# An 85-residue minibinder against a NodB homology domain

The starting design is a helical minibinder that sits against a NodB homology domain-containing protein from Chlamydiota. Every structure and binding outcome described here comes from computation, and none from experiment.

Target sequence, possibly one domain of the protein: MVLVFLYHKIGKGKYSIPLKILEKQFLSFKKKYNIVIPGEKLKIFKLNICITFDDAYFDFYHLVFPLLKKYKIKAVLSIPTKYILEKSKKTIKERLVSSSFEKINKNAFCSWKEIKKMSDSGYVEIASHSYSHSNLITTNNIEKEILLSKKILEEKIKKNISIFIYPFGKFNKKIHKLTKKNYRYIMRIGNTFNIGWKNLNKITYRISSNDLKMKNFIFYLYRYIINIIRKR

Starting design: MSLLDDGVRFVRGYARQQGLDLSDPEDRRRALEHVENVLRLFYAEVREHPEEVPRLGPPGRQFAREVPDDAALERFLREVRRAFD

Predicted complex (target, then binder):
Amino acid sequence: MVLVFLYHKIGKGKYSIPLKILEKQFLSFKKKYNIVIPGEKLKIFKLNICITFDDAYFDFYHLVFPLLKKYKIKAVLSIPTKYILEKSKKTIKERLVSSSFEKINKNAFCSWKEIKKMSDSGYVEIASHSYSHSNLITTNNIEKEILLSKKILEEKIKKNISIFIYPFGKFNKKIHKLTKKNYRYIMRIGNTFNIGWKNLNKITYRISSNDLKMKNFIFYLYRYIINIIRKR
Amino acid sequence: MSLLDDGVRFVRGYARQQGLDLSDPEDRRRALEHVENVLRLFYAEVREHPEEVPRLGPPGRQFAREVPDDAALERFLREVRRAFD
Repeated sequence: MVLVFLYHKIGKGKYSIPLKILEKQFLSFKKKYNIVIPGEKLKIFKLNICITFDDAYFDFYHLVFPLLKKYKIKAVLSIPTKYILEKSKKTIKERLVSSSFEKINKNAFCSWKEIKKMSDSGYVEIASHSYSHSNLITTNNIEKEILLSKKILEEKIKKNISIFIYPFGKFNKKIHKLTKKNYRYIMRIGNTFNIGWKNLNKITYRISSNDLKMKNFIFYLYRYIINIIRKR
Repeated sequence: MSLLDDGVRFVRGYARQQGLDLSDPEDRRRALEHVENVLRLFYAEVREHPEEVPRLGPPGRQFAREVPDDAALERFLREVRRAFD
């Protein structure tokens, strides 16, 4: 069984977490749990957790990556490949600004140079977050979003890319058929536990860090058990 | 409803959700391994957080009463497993 956590930004705001709070969470996770990435062995007597960050904002490279190295914690970073520069000439302050997919500032994302460095460290597993971070149901070119994004990542970091994460958690049967052919691990938002890394539909569900109010996991485990018992 | 009945329903419900055939020894082993792992984790959380137990539903409170220690947990897990021999 594995719990997969979803983070986005460092700071204040709706989809953000303060750095000091994140550091406390990492210390707690390291002490109590087995921290894994997709494909790693799961321990029987510990809760297994996977830490994921979406969108490749520069604050991940500048603020999160040092913590991952400090505590020897592995995490997954999902990349929307369209918005990634080879390198940035902007200052740290200029790059720690907000960006959105409605008003792109490419300097507010990680660069390919930074992504390569993180990948080579062994602490950051790189995933595709599509090409343009579009809603895949409404896109005109699902092959570009799923296949070209994989090709670009593999060329830039010189590693096989086995993980895809659905933007907005949006897909249909046609989209998912293509994704299953090309990626070993596929993730979306779903606010539940996963059995492991091999699931019937090849979907791993993630829990938003904004929904984490956890002193403990007792109610998540209880509801998981009861939902299975009562379903017939 | 007995705690054993709930344990058996958990194994059967999980196997149905995953498309596992409990008459197949390997599928049965996988279903039991998962259920036992989850029950061990739930037991650990119940032991660590007794103040949360009153907020669980009747099956959760029954588990806390009937599985108060490691020996009771191992007996319960053995009973669930034997139900599928």

The binder gathers around a largely hydrophobic target helix running from F217 to R230. From binder helix 1, F10 rests on target Y224, I225, I228 and I229. From helix 2, F42 covers target I218, L221, Y222 and I225, while L41 reaches the neighbouring loop at K46 and L47. Helix 3 and the loop after it lie over target I218, F219 and Y222.

## Step 1: R16D/Q18W/H49L/R55Y

R16D/Q18W/H49L/R55Y is predicted to be tolerated, with binding about level with the start. Binder W18 adds target N194 to the existing I195 contact, and Y55 rests on target F219 as arginine did. However, the short D16 loses the hydrogen bonds to the target backbone at K231 and R232, and L49 leaves target N216, only grazing K215 and I218. Gains and losses may cancel. The start remains the running best.

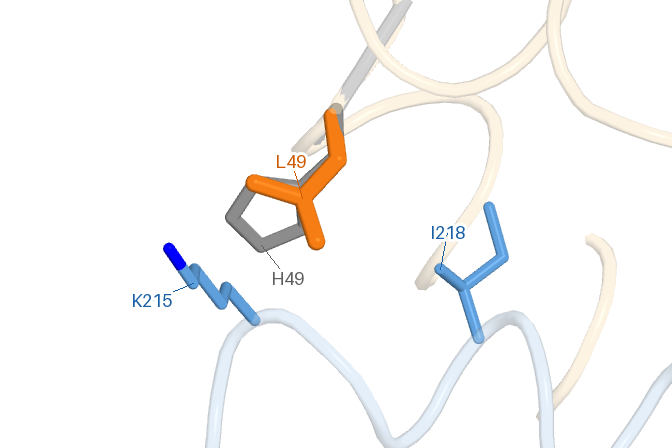
H49L near target K215 and I218, with the old binder laid onto the new pose, the old side chain gray, the new one orange and target residues blue. The close-ups each come from a single predicted structure, whose polar contacts are dashed; some don't hold up in repeat predictions, and the text doesn't count them.

## Step 2: G13H/N37S

With G13H/N37S, predicted binding is essentially unchanged. In binder helix 1, histidine reaches where glycine could not, packing on target I228 and hydrogen bonding to the backbone of I228, I229 and K231. In helix 2, S37 bonds to the backbone of target I44. These new bonds may only repay the cost of displacing water. Neither edit is kept.

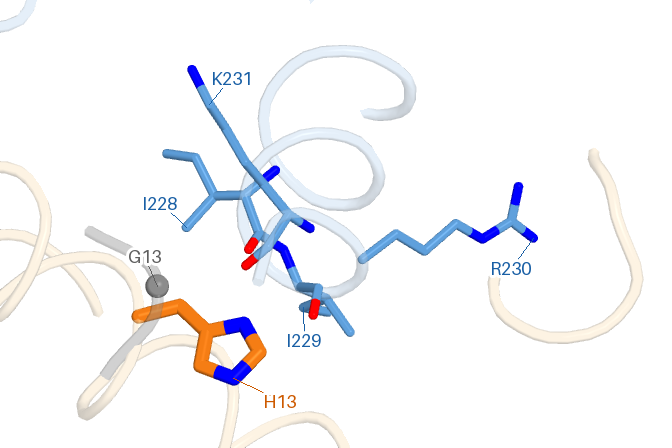
G13H beside target I228, I229, R230 and K231.

## Step 3: E45D/H49K/E52K/L56F

E45D/H49K/E52K/L56F is predicted to be severely damaging. The model finds no reliable placement for this variant, so only the old contacts offer clues. Binder E45 bonded to the backbone of target F217, while E52 and L56 lay on target I218 and F219. A shorter acid, a bulkier ring or added positive charge near a lysine-rich target could each disturb that patch. The variant is discarded.

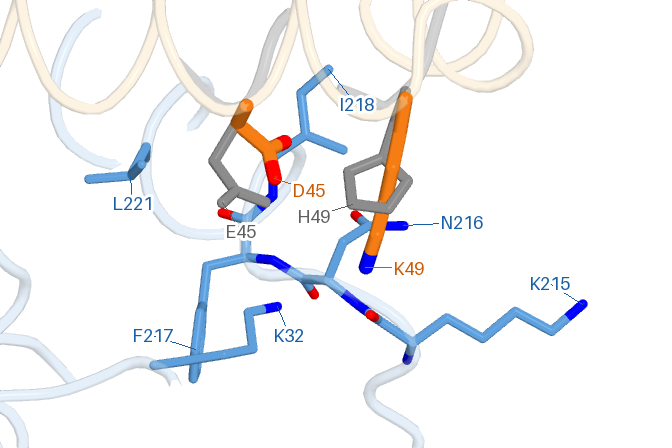
E45D and H49K laid onto the earlier pose, near target K32, K215, N216, F217, I218 and L221.

## Step 4: Q17V/G57I

Q17V/G57I leaves the modelled interaction about as strong as before. Binder V17 settles against target I195, L200 and K231, where glutamine made little contact. I57 trades glycine's backbone hydrogen bond with target Y222 for packing on I218 and Y222. Meanwhile binder F42 and E52 lose target I218, so the packing seems redistributed rather than improved. The start stays in place.

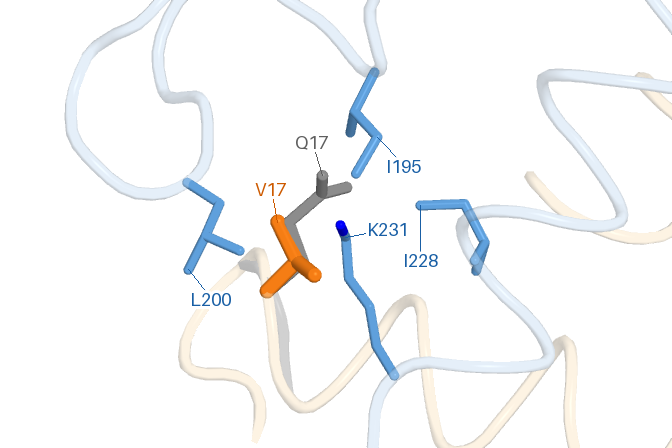
Q17V among target I195, L200, I228 and K231, with the old binder laid onto the new pose.

## Step 5: N37L/F42L

The pair N37L/F42L is predicted to be tolerated, with no real change in binding. Binder L37 only brushes target I44. L42 keeps target I225 but gives up the ring's contacts with I218, L221 and Y222. The contacts do not explain why this loss costs so little, though leucine does preserve the site's hydrophobic character. The edits are not carried forward.

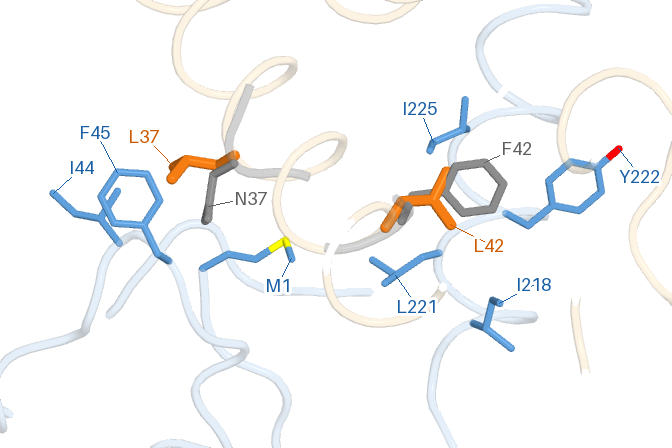
F42L and N37L with target M1, I44, F45, I218, L221, Y222 and I225.

## Step 6: D6L/Y14I

D6L/Y14I makes predicted binding much stronger. Both edits lie in binder helix 1. L6 packs on target I229, which aspartate scarcely reached, and I14 rests on target I228, whereas tyrosine lay on I195. Aliphatic side chains plausibly suit these isoleucines better than a charge or a large ring, although neither edit is tested alone. Binder R30 also gains a hydrogen bond to the backbone of target K198, and E36 meets target F45. This becomes the running best.

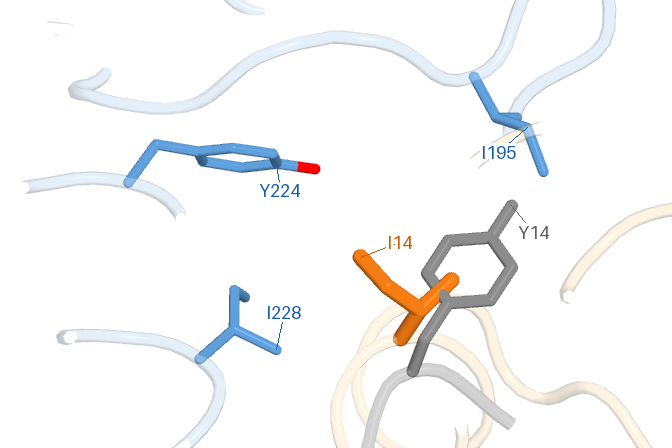
Y14I with target I195, Y224 and I228.

## Step 7: G13H

On the new background, G13H alone is predicted to be neutral. The histidine again packs on target I228 and bonds to the backbone of I228, I229 and K231. Elsewhere, binder E48 gains a salt bridge to target K32, but binder Q17 leaves target I228 and E45 loses its bond to the I218 backbone. The exchange appears even, and glycine stays.

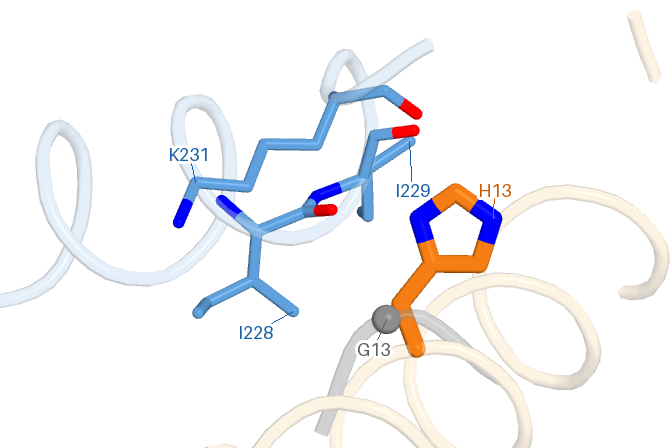
G13H against target I228, I229 and K231.

## Step 8: L41M

L41M is predicted to destabilize the complex. In the running best, binder L41 packs on target M1, K46 and L47; methionine keeps M1 and L47 but loses K46. Binder E36 also comes away from target F45. A longer, more flexible chain may seat helix 2 less well against this loop, so leucine is retained.

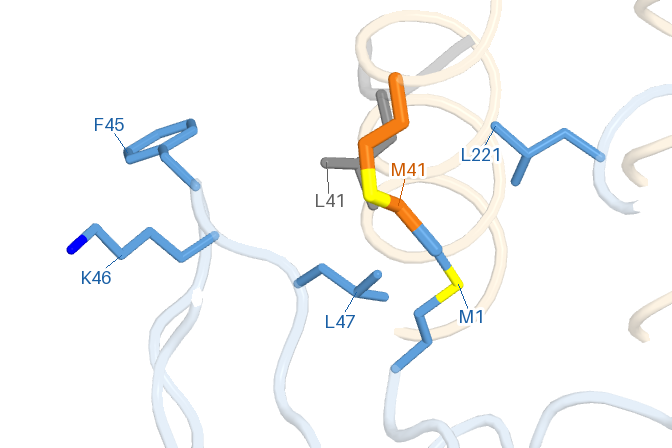
L41M near target M1, F45, K46, L47 and L221.

## Step 9: E36A/N37H/E45V/E52R

The E36A/N37H/E45V/E52R variant is far less likely to bind, by the model. Binder A36 and H37 both lose target F45, with H37 meeting M1 instead. V45 still touches target I218, but its side chain cannot replace glutamate's hydrogen bonds to the F217 and I218 backbone. R52 keeps its packing while bringing positive charge close to target K215. Any of these could contribute, and all are dropped.

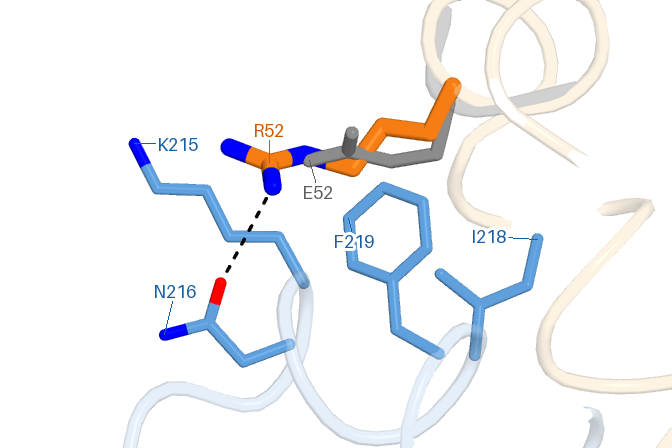
E52R near target K215, N216, I218 and F219, with the old binder laid onto the new pose.

## Step 10: G13H/R55D

Under G13H/R55D, the modelled interaction gets much weaker. Binder H13 packs on target I228 without its earlier backbone bonds, and D55 loses arginine's contact with target F219. Helix 1 loosens, with R9, I14 and R16 losing their contacts to target I229, I228 and K231 respectively, while binder H34 and V38 pick up target F193. This suggests a shifted pose that cannot be pinned on either edit. The running best is unchanged.

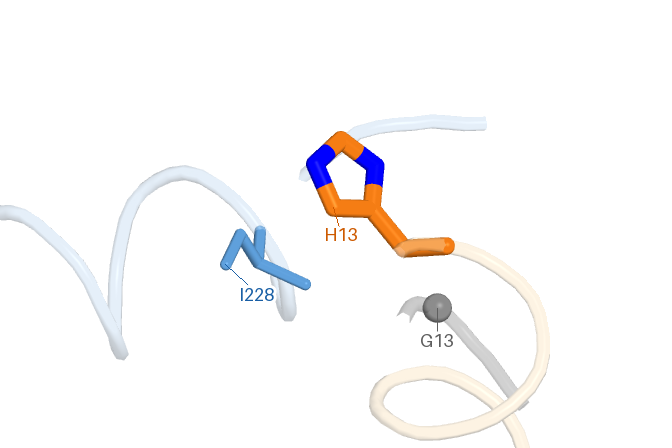
G13H beside target I228.

## Step 11: V38Y/L41Y

Predicted binding is weaker with V38Y/L41Y. Binder Y38 adds target L221 to valine's contacts, and Y41 bonds to the backbone of target L47 while losing M1. Nearby, binder E36 and N37 both let go of target F45. The two rings may prop helix 2 away from that part of the loop, and neither is kept.

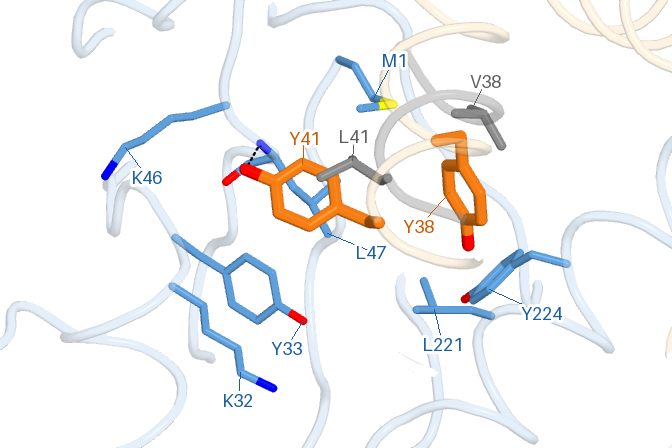
L41Y and V38Y among target M1, K32, Y33, K46, L47, L221 and Y224.

## Step 12: N37S/L41V

N37S/L41V is predicted to be advantageous. Binder V41 holds target M1, K46 and L47 with less bulk than leucine. S37 bonds to the backbone of target I44, where asparagine bonded to F45, and the salt bridge from binder E48 to target K32 forms. Together with steps 8 and 11, this suggests that compact side chains fit this face of helix 2, though the credit belongs to the pair. Both edits enter the running best.

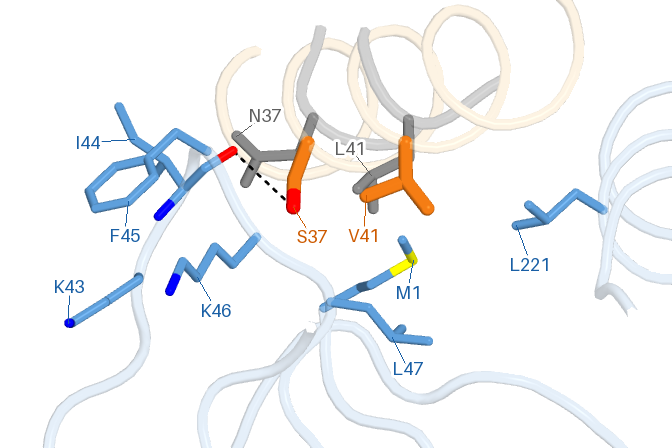
L41V and N37S with target M1, K43, I44, F45, K46, L47 and L221.

## Step 13: R55D

R55D alone is predicted to stabilize the complex. Binder D55 packs on target F219, as arginine did, and V41 gains target F217, while binder S37 and E45 each lose a hydrogen bond to the target backbone. These contacts do not explain the gain. Negative charge may suit the basic target, but step 10 shows that this edit does not ensure a benefit in other company. D55 is carried forward.

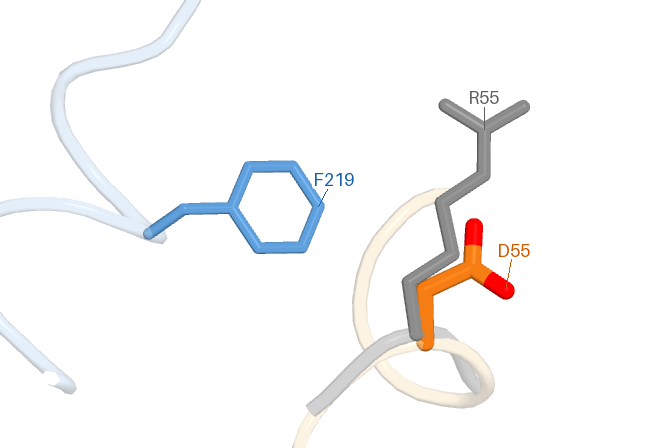
R55D beside target F219.

## Step 14: G13H/R40I/V46L/E52A

With G13H/R40I/V46L/E52A, the modelled interaction gets stronger. Binder H13 packs on target I228 and K231 and bonds to their backbones. L46 reaches target I218, which valine only skimmed. I40 keeps target F45 and A52 keeps I218 and F219, both now without placing a charge against hydrophobic surface. Since G13H alone was neutral earlier, the gain may come from the other edits or the combination. All four join the running best.

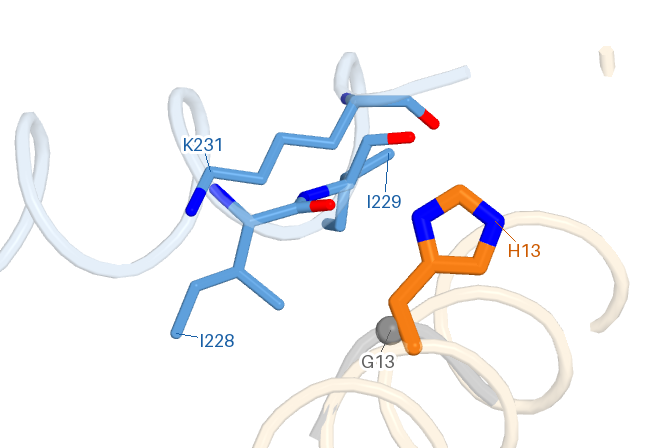
G13H with target I228, I229 and K231.

## Step 15: E33N/H34I/F42Q/P59E

E33N/H34I/F42Q/P59E is predicted to destabilize the complex greatly, and no dependable pose emerges. Binder E33 had little contact to lose, but H34 hydrogen bonded to target Y224, F42 covered the middle of the target helix, and P59 packed on target I226. Removing that bond and placing polar groups on hydrophobic surface are plausible causes, though they cannot be separated. The variant is set aside.

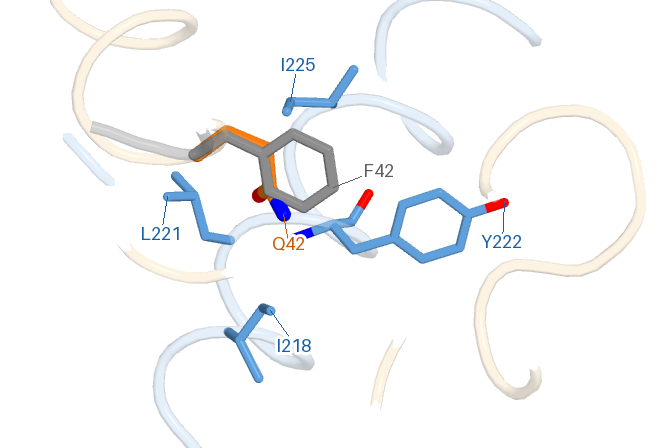
F42Q laid onto the earlier pose, facing target I218, L221, Y222 and I225.

## The resulting design

The best design overall comes from step 14 and carries D6L/G13H/Y14I/N37S/R40I/L41V/V46L/E52A/R55D. Its interface is confidently modelled, and its predicted binding is much stronger than that of the start.

Final design: MSLLDLGVRFVRHIARQQGLDLSDPEDRRRALEHVESVLIVFYAELREHPEAVPDLGPPGRQFAREVPDDAALERFLREVRRAFD

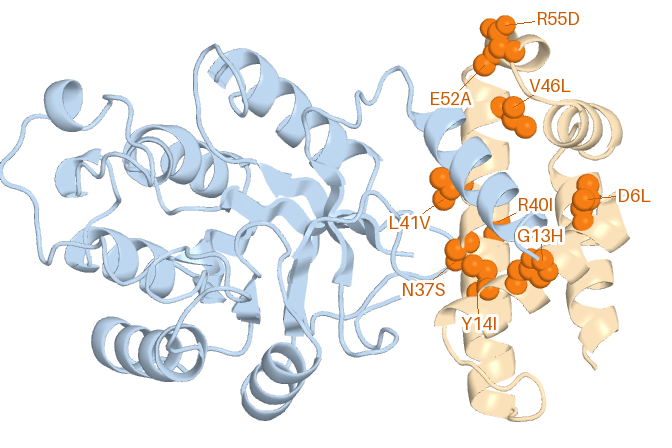
The final complex, with the target pale blue, the binder pale orange and the side chains that differ from the start as orange spheres.

## What this target wants from a binder

The predictions favor hydrophobic cover along the target helix. Binder F10 and I14 supply it near target I228, F42 across the middle, and L46, A52 and L56 around I218 and F219. The largest predicted gain comes with aliphatic residues at binder positions 6 and 14 together. Position 42 accepts leucine in the one pairing tried.

Facing the target's I44–L47 loop, compact residues are favored: serine at binder position 37 and valine at 38 and 41. Methionine at 41, or tyrosines at 38 and 41 together, weaken predicted binding.

Polar contacts frame this core, with binder H13 and R16 bonding to the target's C-terminal backbone, H34 to target Y224 and E48 to target K32. Extra hydrogen bonds alone do not ensure a predicted gain, and the benefit of D55 depends on context. On the weaker evidence of combined edits, the predictions favor keeping binder H34 and E45, and avoiding positive charge at position 52 and polar side chains at 42 and 59.